The target was a GrpE protein homolog from Onchocerca, possibly a single domain of the full protein. The site lay mainly on its strands, with adjoining loop residues and a short piece of helix, and mixed hydrophobic side chains with polar and charged ones. The binder was a 114-residue nanobody, numbered here sequentially along the chain and not by an antibody scheme. Every structure and every verdict on binding was computed, and none was measured.

Target sequence: FFFQVADILDLAVGAVKKEDLDNNASLKNLFEGLEMTRTVLQKTFVKHGLKQISPEGEKFDPVLHEAVFQIPKDQAKFESGRVAQVIKIGYALQNRPIRAAKVGVVQ

Starting nanobody: QVQLQESGGGLVQAGGSLRLSCAASGSNFSNYPMGWYRQAPGKQREFVAISYEGETYYAGSVKGRFTISRDNAKNTVYLQMNSLEPEDTAVYYCNVFRKGVSYWGQGTQVTVSA

Backbone model:
């Protein structure tokens, strides 16, 4: 439930092009409000022991990560067995994974 | 037994478009990643796009030109390829990624002429 809200906020922030902010004060105010909301949500998560799992470049760990596709080694910037891309951030509560990160893994 | 059948390949001029389809049979794959890879002559198979749980991800070389979509009722994944370039010439393979194992179709040839 709360992770869906976090995902939607990330999508909304990511939809804003930085060059558009310089030309539209109302859009800039909205973007800054969204960024602040995301920051408050993240701080609330941390306060309650919730940590993000965003493991780009780290060794693949089947406890924390769900592999959803593979990238060939010559297309990847990391060694075989490492996380090449995070497509959905995971979460752990007090070091226990609640939602694994969905990742592509280097072959 | 899982079977994947690609279709929609062919010859197209640079700047043109093609739409690839991949029908999956032998199981319901609505809950598994489905995607596309390609292999040019003399090269290793490379990742193109993936669709899983409403998320999509593209290789940098095709982002903005290719769009993956799926129809779970038909157990089918599509790849809309726009603004095709000669470098996109390859055999395109459909992929289902299930519990750490990739399943592949036989491939469909896409040839982009200058």
């Amino acid at each position: 439930f709360f992770f869906q809200v976090a995902d939607i906020l990330d999508l909304a922030v990511g939809a804003v092009k930085k060059e558009d902010l310089d030309n539209n004060a109302s859009l800039k105010n909205l973007f800054e409000g969204l960024e602040m909301t995301r920051t408050v949500l993240q701080k609330t998560f941390v306060k309650h022991g919730l940590k993000q799992i965003s493991p780009e470049g780290e060794k693949f760990d089947p406890v924390l990560h769900e592999a959803v596709f593979q990238i060939p080694k010559d297309q990847a910037k990391f060694e075989s067995g490492r996380v090449a891309q995070v497509i959905k951030i995971g979460y752990a509560l007090q070091n226990r994974p609640i939602r694994a990160a969905k990742v592509g893994v280097v072959q | 037994q899982v079977q994947l059948q690609e279709s929609g390949g062919g010859l197209v001029q640079a700047g043109g478009s093609l739409r690839l389809s991949c029908a999956a049979s032998g199981s319901n794959f609505s809950n598994y990643p489905m995607g596309w890879y390609r292999q040019a002559p003399g090269k290793q198979r490379e990742f193109v796009a993936i669709s899983y749980e409403g998320e999509t991800y593209y290789a940098g070389s095709v982002k903005g030109r290719f769009t993956i979509s799926r129809d779970n009722a038909k157990n089918t994944v599509y790849l809309q390829m726009n603004s095709l370039e000669p470098e996109d010439t390859a055999v395109y393979y459909c992929n289902v990624f299930r519990k750490g194992v990739s399943y592949w179709g036989q491939g469909t040839q896409v040839t982009v002429s200058a």

In the starting model, the nanobody's F47, I50, Y57 and F97 gathered around target F69. Its CDR2 also reached the target's charged residues E66, K88 and K102, while framework Y37 hydrogen-bonded to the backbone of target Q70. Every substitution below was made in the nanobody, and the starting design served as the first running best.

The first trial, E55D+Y57W in CDR2, was predicted to be severely damaging. E55 had formed a salt bridge with target K88, and Y57 had packed on target F69, Q85 and I87, with a hydrogen bond to Q85. The variant could not be placed reliably on the target. Aspartate keeps the charge but has a shorter reach, and tryptophan needs more room than tyrosine, so either could have been responsible.

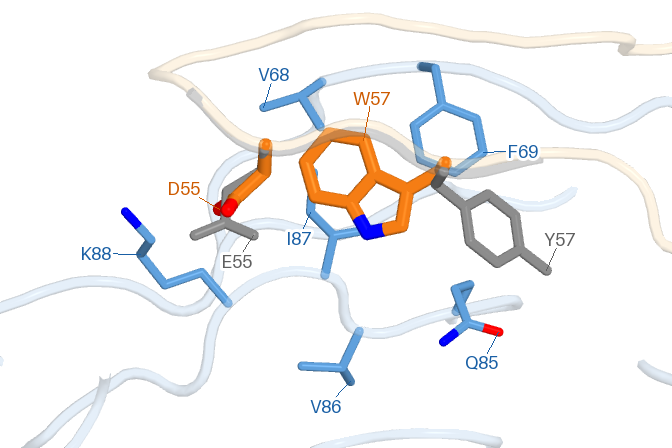
Y57W and E55D laid onto the earlier pose near target F69, Q85, I87 and K88, with old side chains in gray, new ones in orange and target residues in blue. Each close-up shows one of several predicted models, with close polar atoms joined by dashes; the text counts only contacts that most of the models share.

With P33K+A59V, predicted affinity fell steeply. P33 in CDR1 had rested against target V68, whereas A59 in CDR2 only grazed target Q75. No convincing complex emerged. A long, charged lysine seemed a poor replacement for a compact ring beside a valine, though the larger side chain at 59 may have contributed.

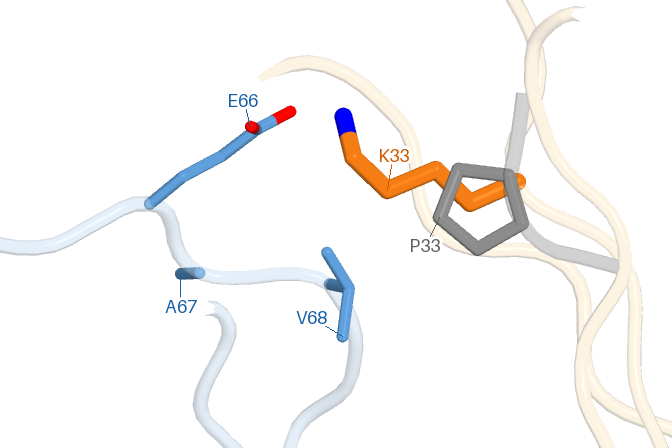
P33K beside target E66, A67 and V68.

P33L+Y57S was also predicted to bind far worse, and its pose was unresolved. Leucine suited target V68 in its hydrophobicity but projects farther than proline. Serine at 57 lacked the ring that had lain across target F69, Q85 and I87. Crowding at one position and lost packing at the other were both plausible causes.

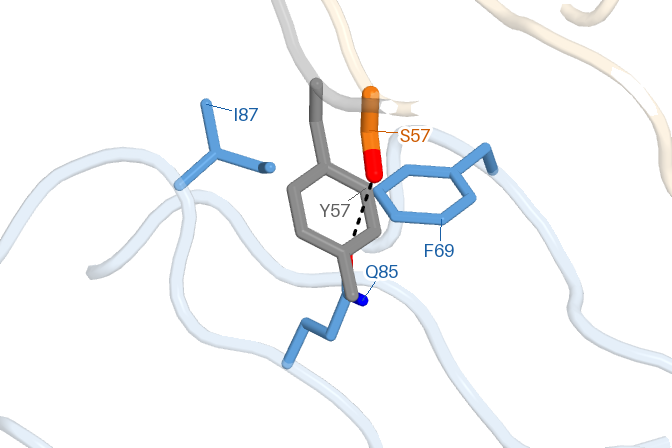
Y57S with target F69, Q85 and I87.

The CDR3 pair F97W+S102D was computed to be unfavorable. F97 had packed along target A67, V68, F69 and Q70. Tryptophan kept three of these partners and added a hydrogen bond to the A67 backbone, but lost F69. Position 102 of the nanobody merely brushed target Q70 before and after, and its E55 picked up packing on target I87. The new contacts may not have repaid the loss of aromatic packing, although a cost from the aspartate could not be excluded.

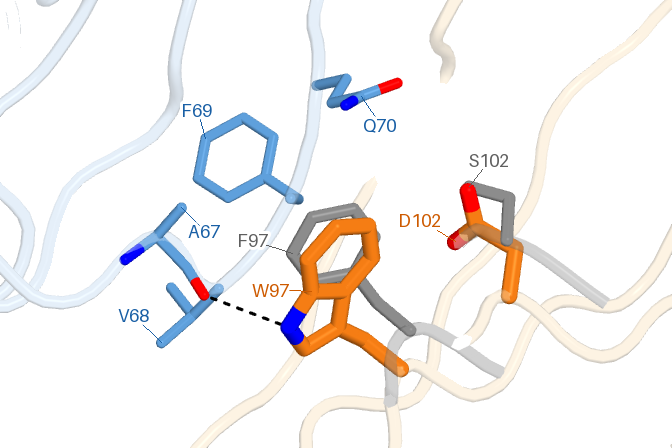
F97W and S102D near target A67, V68, F69 and Q70.

G54E+G100M was predicted to be advantageous and became the running best. Neither glycine had held a steady contact with the target. E54 in CDR2 still had none, and M100 in CDR3 only skimmed target A67 and Q70, so the contacts did little to explain the gain. Replacing glycines may have restrained the loops, but that was conjecture.

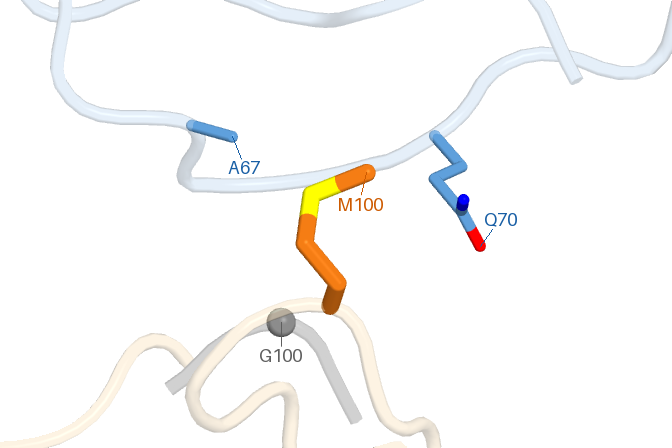
G100M next to target A67 and Q70.

On that new background, I50L+M100I made predicted affinity drop sharply. I50 in CDR2 had packed against target F69, while M100 sat at the rim of the interface, and the variant had no dependable pose. Both substitutions preserved hydrophobicity but changed shape, removing a branch near the backbone at 50 and adding one at 100. The more direct contact made position 50 the likelier culprit, without proving it.

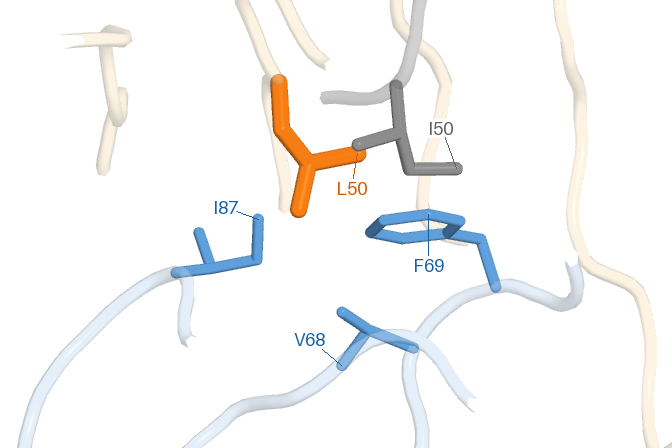
I50L with target V68, F69 and I87.

E53G+Y57G, both in CDR2, was predicted to bind better and was carried forward. It gave up the salt bridge from E53 to target K102, along with the packing and hydrogen bond of Y57, leaving G57 in only faint contact with target Q85 and I87. In exchange, nanobody F47 gained packing on target I71, E55 packed on target I87, and Y58 made a backbone hydrogen bond to target Q85. The two glycines may have let this face settle more closely. Serine at 57 had brought no such benefit, but it had been paired with P33L, and it lacks glycine's backbone freedom.

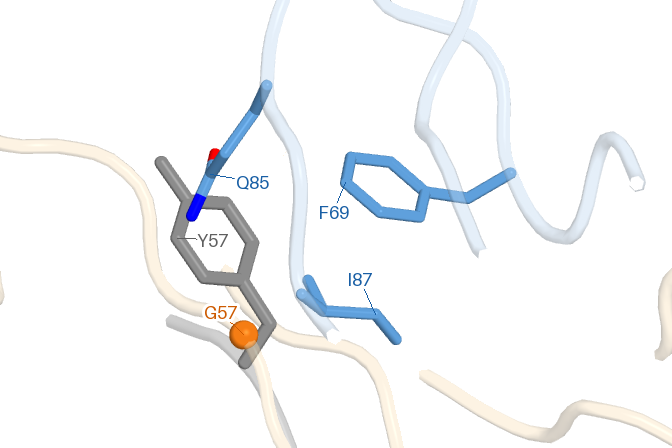
Y57G with target F69, Q85 and I87.

G57V+Y58S, again in CDR2, was computed to be strongly unfavorable. Valine restored packing on target F69 and I87, and nanobody M100 gained a contact with target F60. However, S58 lost the backbone hydrogen bond to target Q85, and nanobody F47 came away from target I71. Serine has the same backbone groups as tyrosine, so the lost bond suggested a shift in the chain. The valine may have propped it away from the target, or the ring at 58 may have been needed to position it.

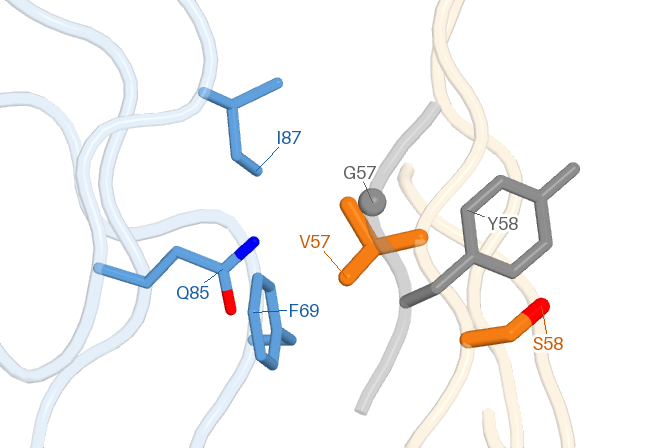
G57V and Y58S near target F69, Q85 and I87.

Predicted affinity fell a long way with Y52F+S102R, which yielded no trustworthy arrangement of the two proteins. Y52 in CDR2 had packed on target E66, V68 and K102 and hydrogen-bonded to E66. Phenylalanine kept the ring but removed the hydroxyl, plausibly leaving that carboxylate without its partner. The arginine also placed bulk and charge in CDR3, where serine had only brushed target Q70, so the hydroxyl could not take all the blame.

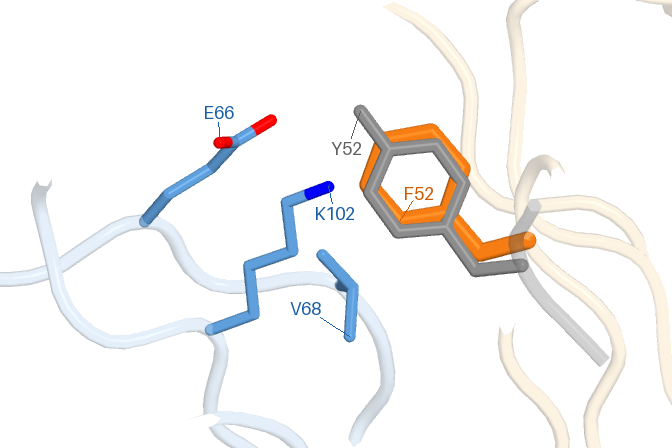
Y52F with target E66, V68 and K102.

I50S+F97Y was predicted to be highly damaging. Both original side chains, one from CDR2 and one from CDR3, had packed on target F69, and the variant found no well-defined binding position. Serine removed most of the hydrocarbon at 50, and tyrosine added a hydroxyl to a ring lying along target A67 to Q70. The result fitted a preference for nonpolar surroundings at F69.

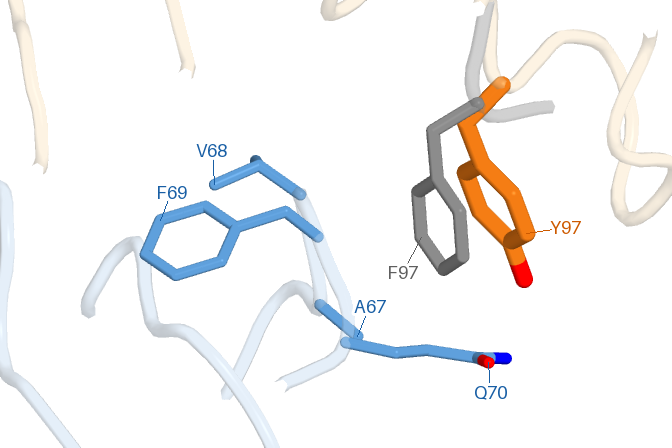
F97Y along target A67, V68, F69 and Q70.

Predicted affinity rose with the CDR1 pair N28T+P33S, which took over as the running best. Position 28 had no lasting contact in either form. At 33, proline's packing on target V68 gave way to a hydrogen bond with the V68 backbone. Serine is small and can donate a hydrogen bond, which proline cannot, and the larger lysine and leucine had both appeared in poorly scoring variants. That made S33 the likelier source of the gain, though an indirect effect of T28 remained possible.

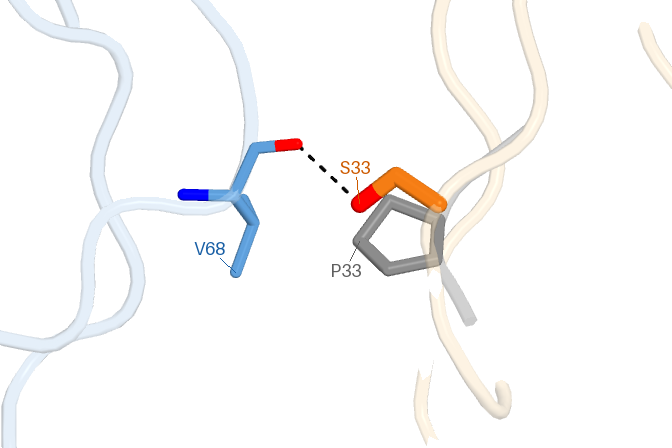
P33S beside target V68.

S33R+T56K was predicted to bind much worse. S33 had supplied the bond to the target V68 backbone, and T56 in CDR2 had lightly touched target I87. The variant's pose was too uncertain to read. Arginine can donate hydrogen bonds, but was probably too long for serine's place, in keeping with the other large residues tried there. Lysine at 56 also brought positive charge into the vicinity of target K88.

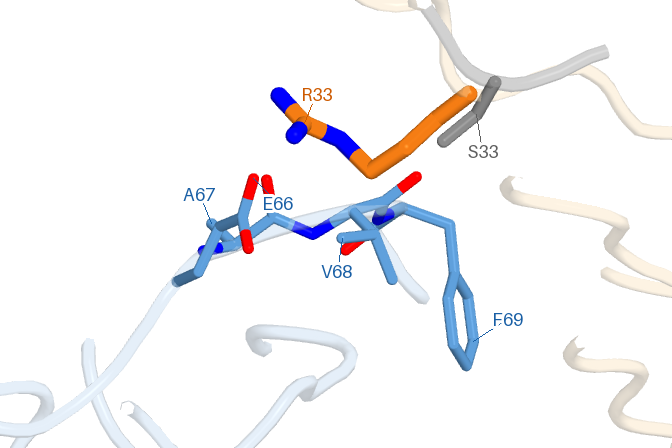
S33R laid onto the earlier pose, near target E66, A67, V68 and F69.

T56V+S102L was computed to be unfavorable. In CDR2, valine grazed target I87 just as threonine had, and in CDR3, leucine kept the slight contact with target Q70 and added another with target Q107. These small differences did not account for the decline. Both substitutions traded a hydroxyl for hydrocarbon at the rim, perhaps with too little burial to compensate.

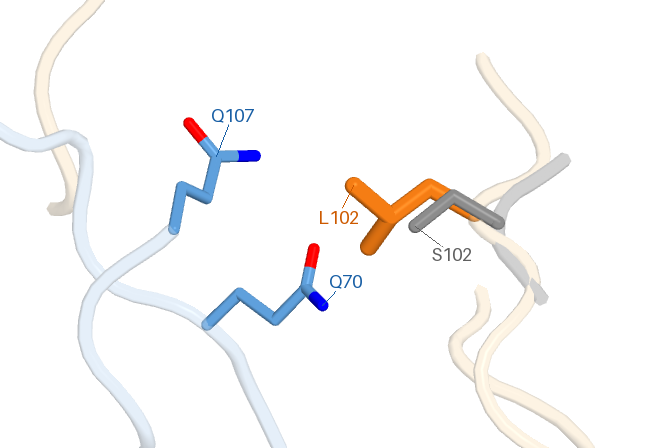
S102L near target Q70 and Q107.

Y52E+Y58F in CDR2 was predicted to be tolerated, with essentially no change, and the running best stayed as it was. Glutamate at 52 still packed on target V68 and K102 and formed a salt bridge with K102, but it lost the hydrogen bond to target E66 and put a like charge close to it. Attraction and repulsion may have roughly cancelled. F58 retained the backbone hydrogen bond to target Q85, suggesting that the hydroxyl at 58 was dispensable.

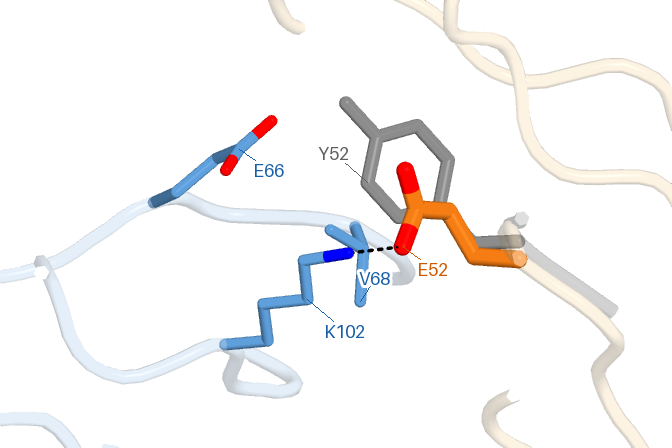
Y52E among target E66, V68 and K102.

Y52W+Y58M, at the same two positions, was predicted to be very damaging, and no credible complex was obtained. Tryptophan was bulkier than the tyrosine that had fitted among target E66, V68 and K102, and could not offer a hydrogen bond from the same place. Methionine removed the ring at 58, which had been present whenever the backbone bond to target Q85 was seen. Either could have unseated CDR2.

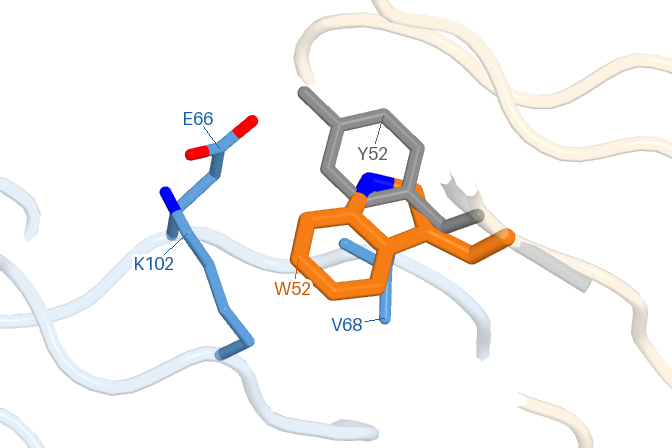
Y52W with target E66, V68 and K102.

With Y52K+G57Y in CDR2, predicted affinity fell heavily and the pose was again undetermined. Lysine at 52 might have paired with target E66, but it would also have approached target K102. Tyrosine at 57 restored the starting residue and its bulk beside target Q85 and I87, possibly undoing the fit reached with glycine. Their separate effects were unknown.

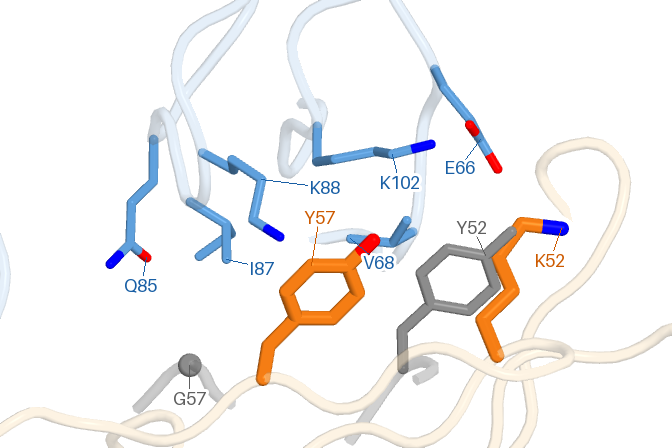
Y52K and G57Y near target E66, V68, Q85, I87, K88 and K102.

The best design overall was the one reached with N28T+P33S, carrying N28T+P33S+E53G+G54E+Y57G+G100M relative to the start. It was predicted to bind far better than the starting nanobody, although its modelled interface was only moderately confident.

Final nanobody: QVQLQESGGGLVQAGGSLRLSCAASGSTFSNYSMGWYRQAPGKQREFVAISYGEETGYAGSVKGRFTISRDNAKNTVYLQMNSLEPEDTAVYYCNVFRKMVSYWGQGTQVTVSA

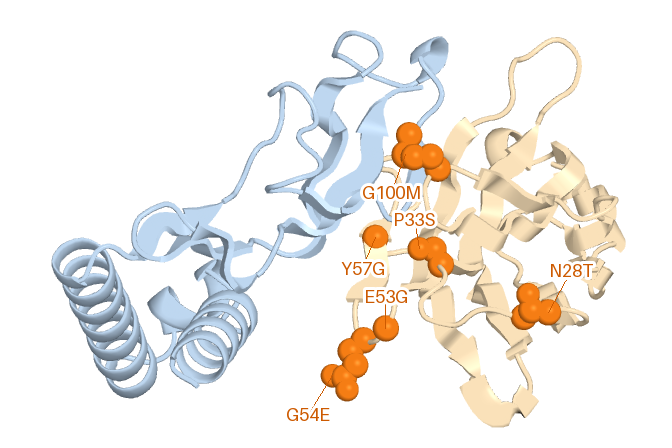
The whole final complex, with the target in pale blue, the nanobody in pale orange and the side chains that differ from the start as orange spheres.

Taken together, the predictions favored a nonpolar core around target F69, supplied by nanobody F47, I50 and F97, with hydrogen bonds to the neighboring target backbone. These came from a small serine at 33 to V68, from Y37 to Q70 and from F47 to Q75, while framework Q44 and E46 packed on target D74 and Q75. In CDR2, they favored tyrosine at 52 between target E66 and K102, with glutamate a tolerated alternative, and glutamate at 55 reaching target K88. They also favored glycine at 57, which came with glycine at 53, and an aromatic residue at 58, whose backbone bonded to target Q85.

Because substitutions came in pairs, the warnings applied to combinations more firmly than to single residues. The predictions disfavored large side chains at nanobody position 33, reshaped or more polar ones at 50 and 97, and phenylalanine, tryptophan or lysine at 52. They likewise disfavored refilling 57, removing the ring at 58, and placing charged or hydrophobic replacements at the rim positions 56 and 102.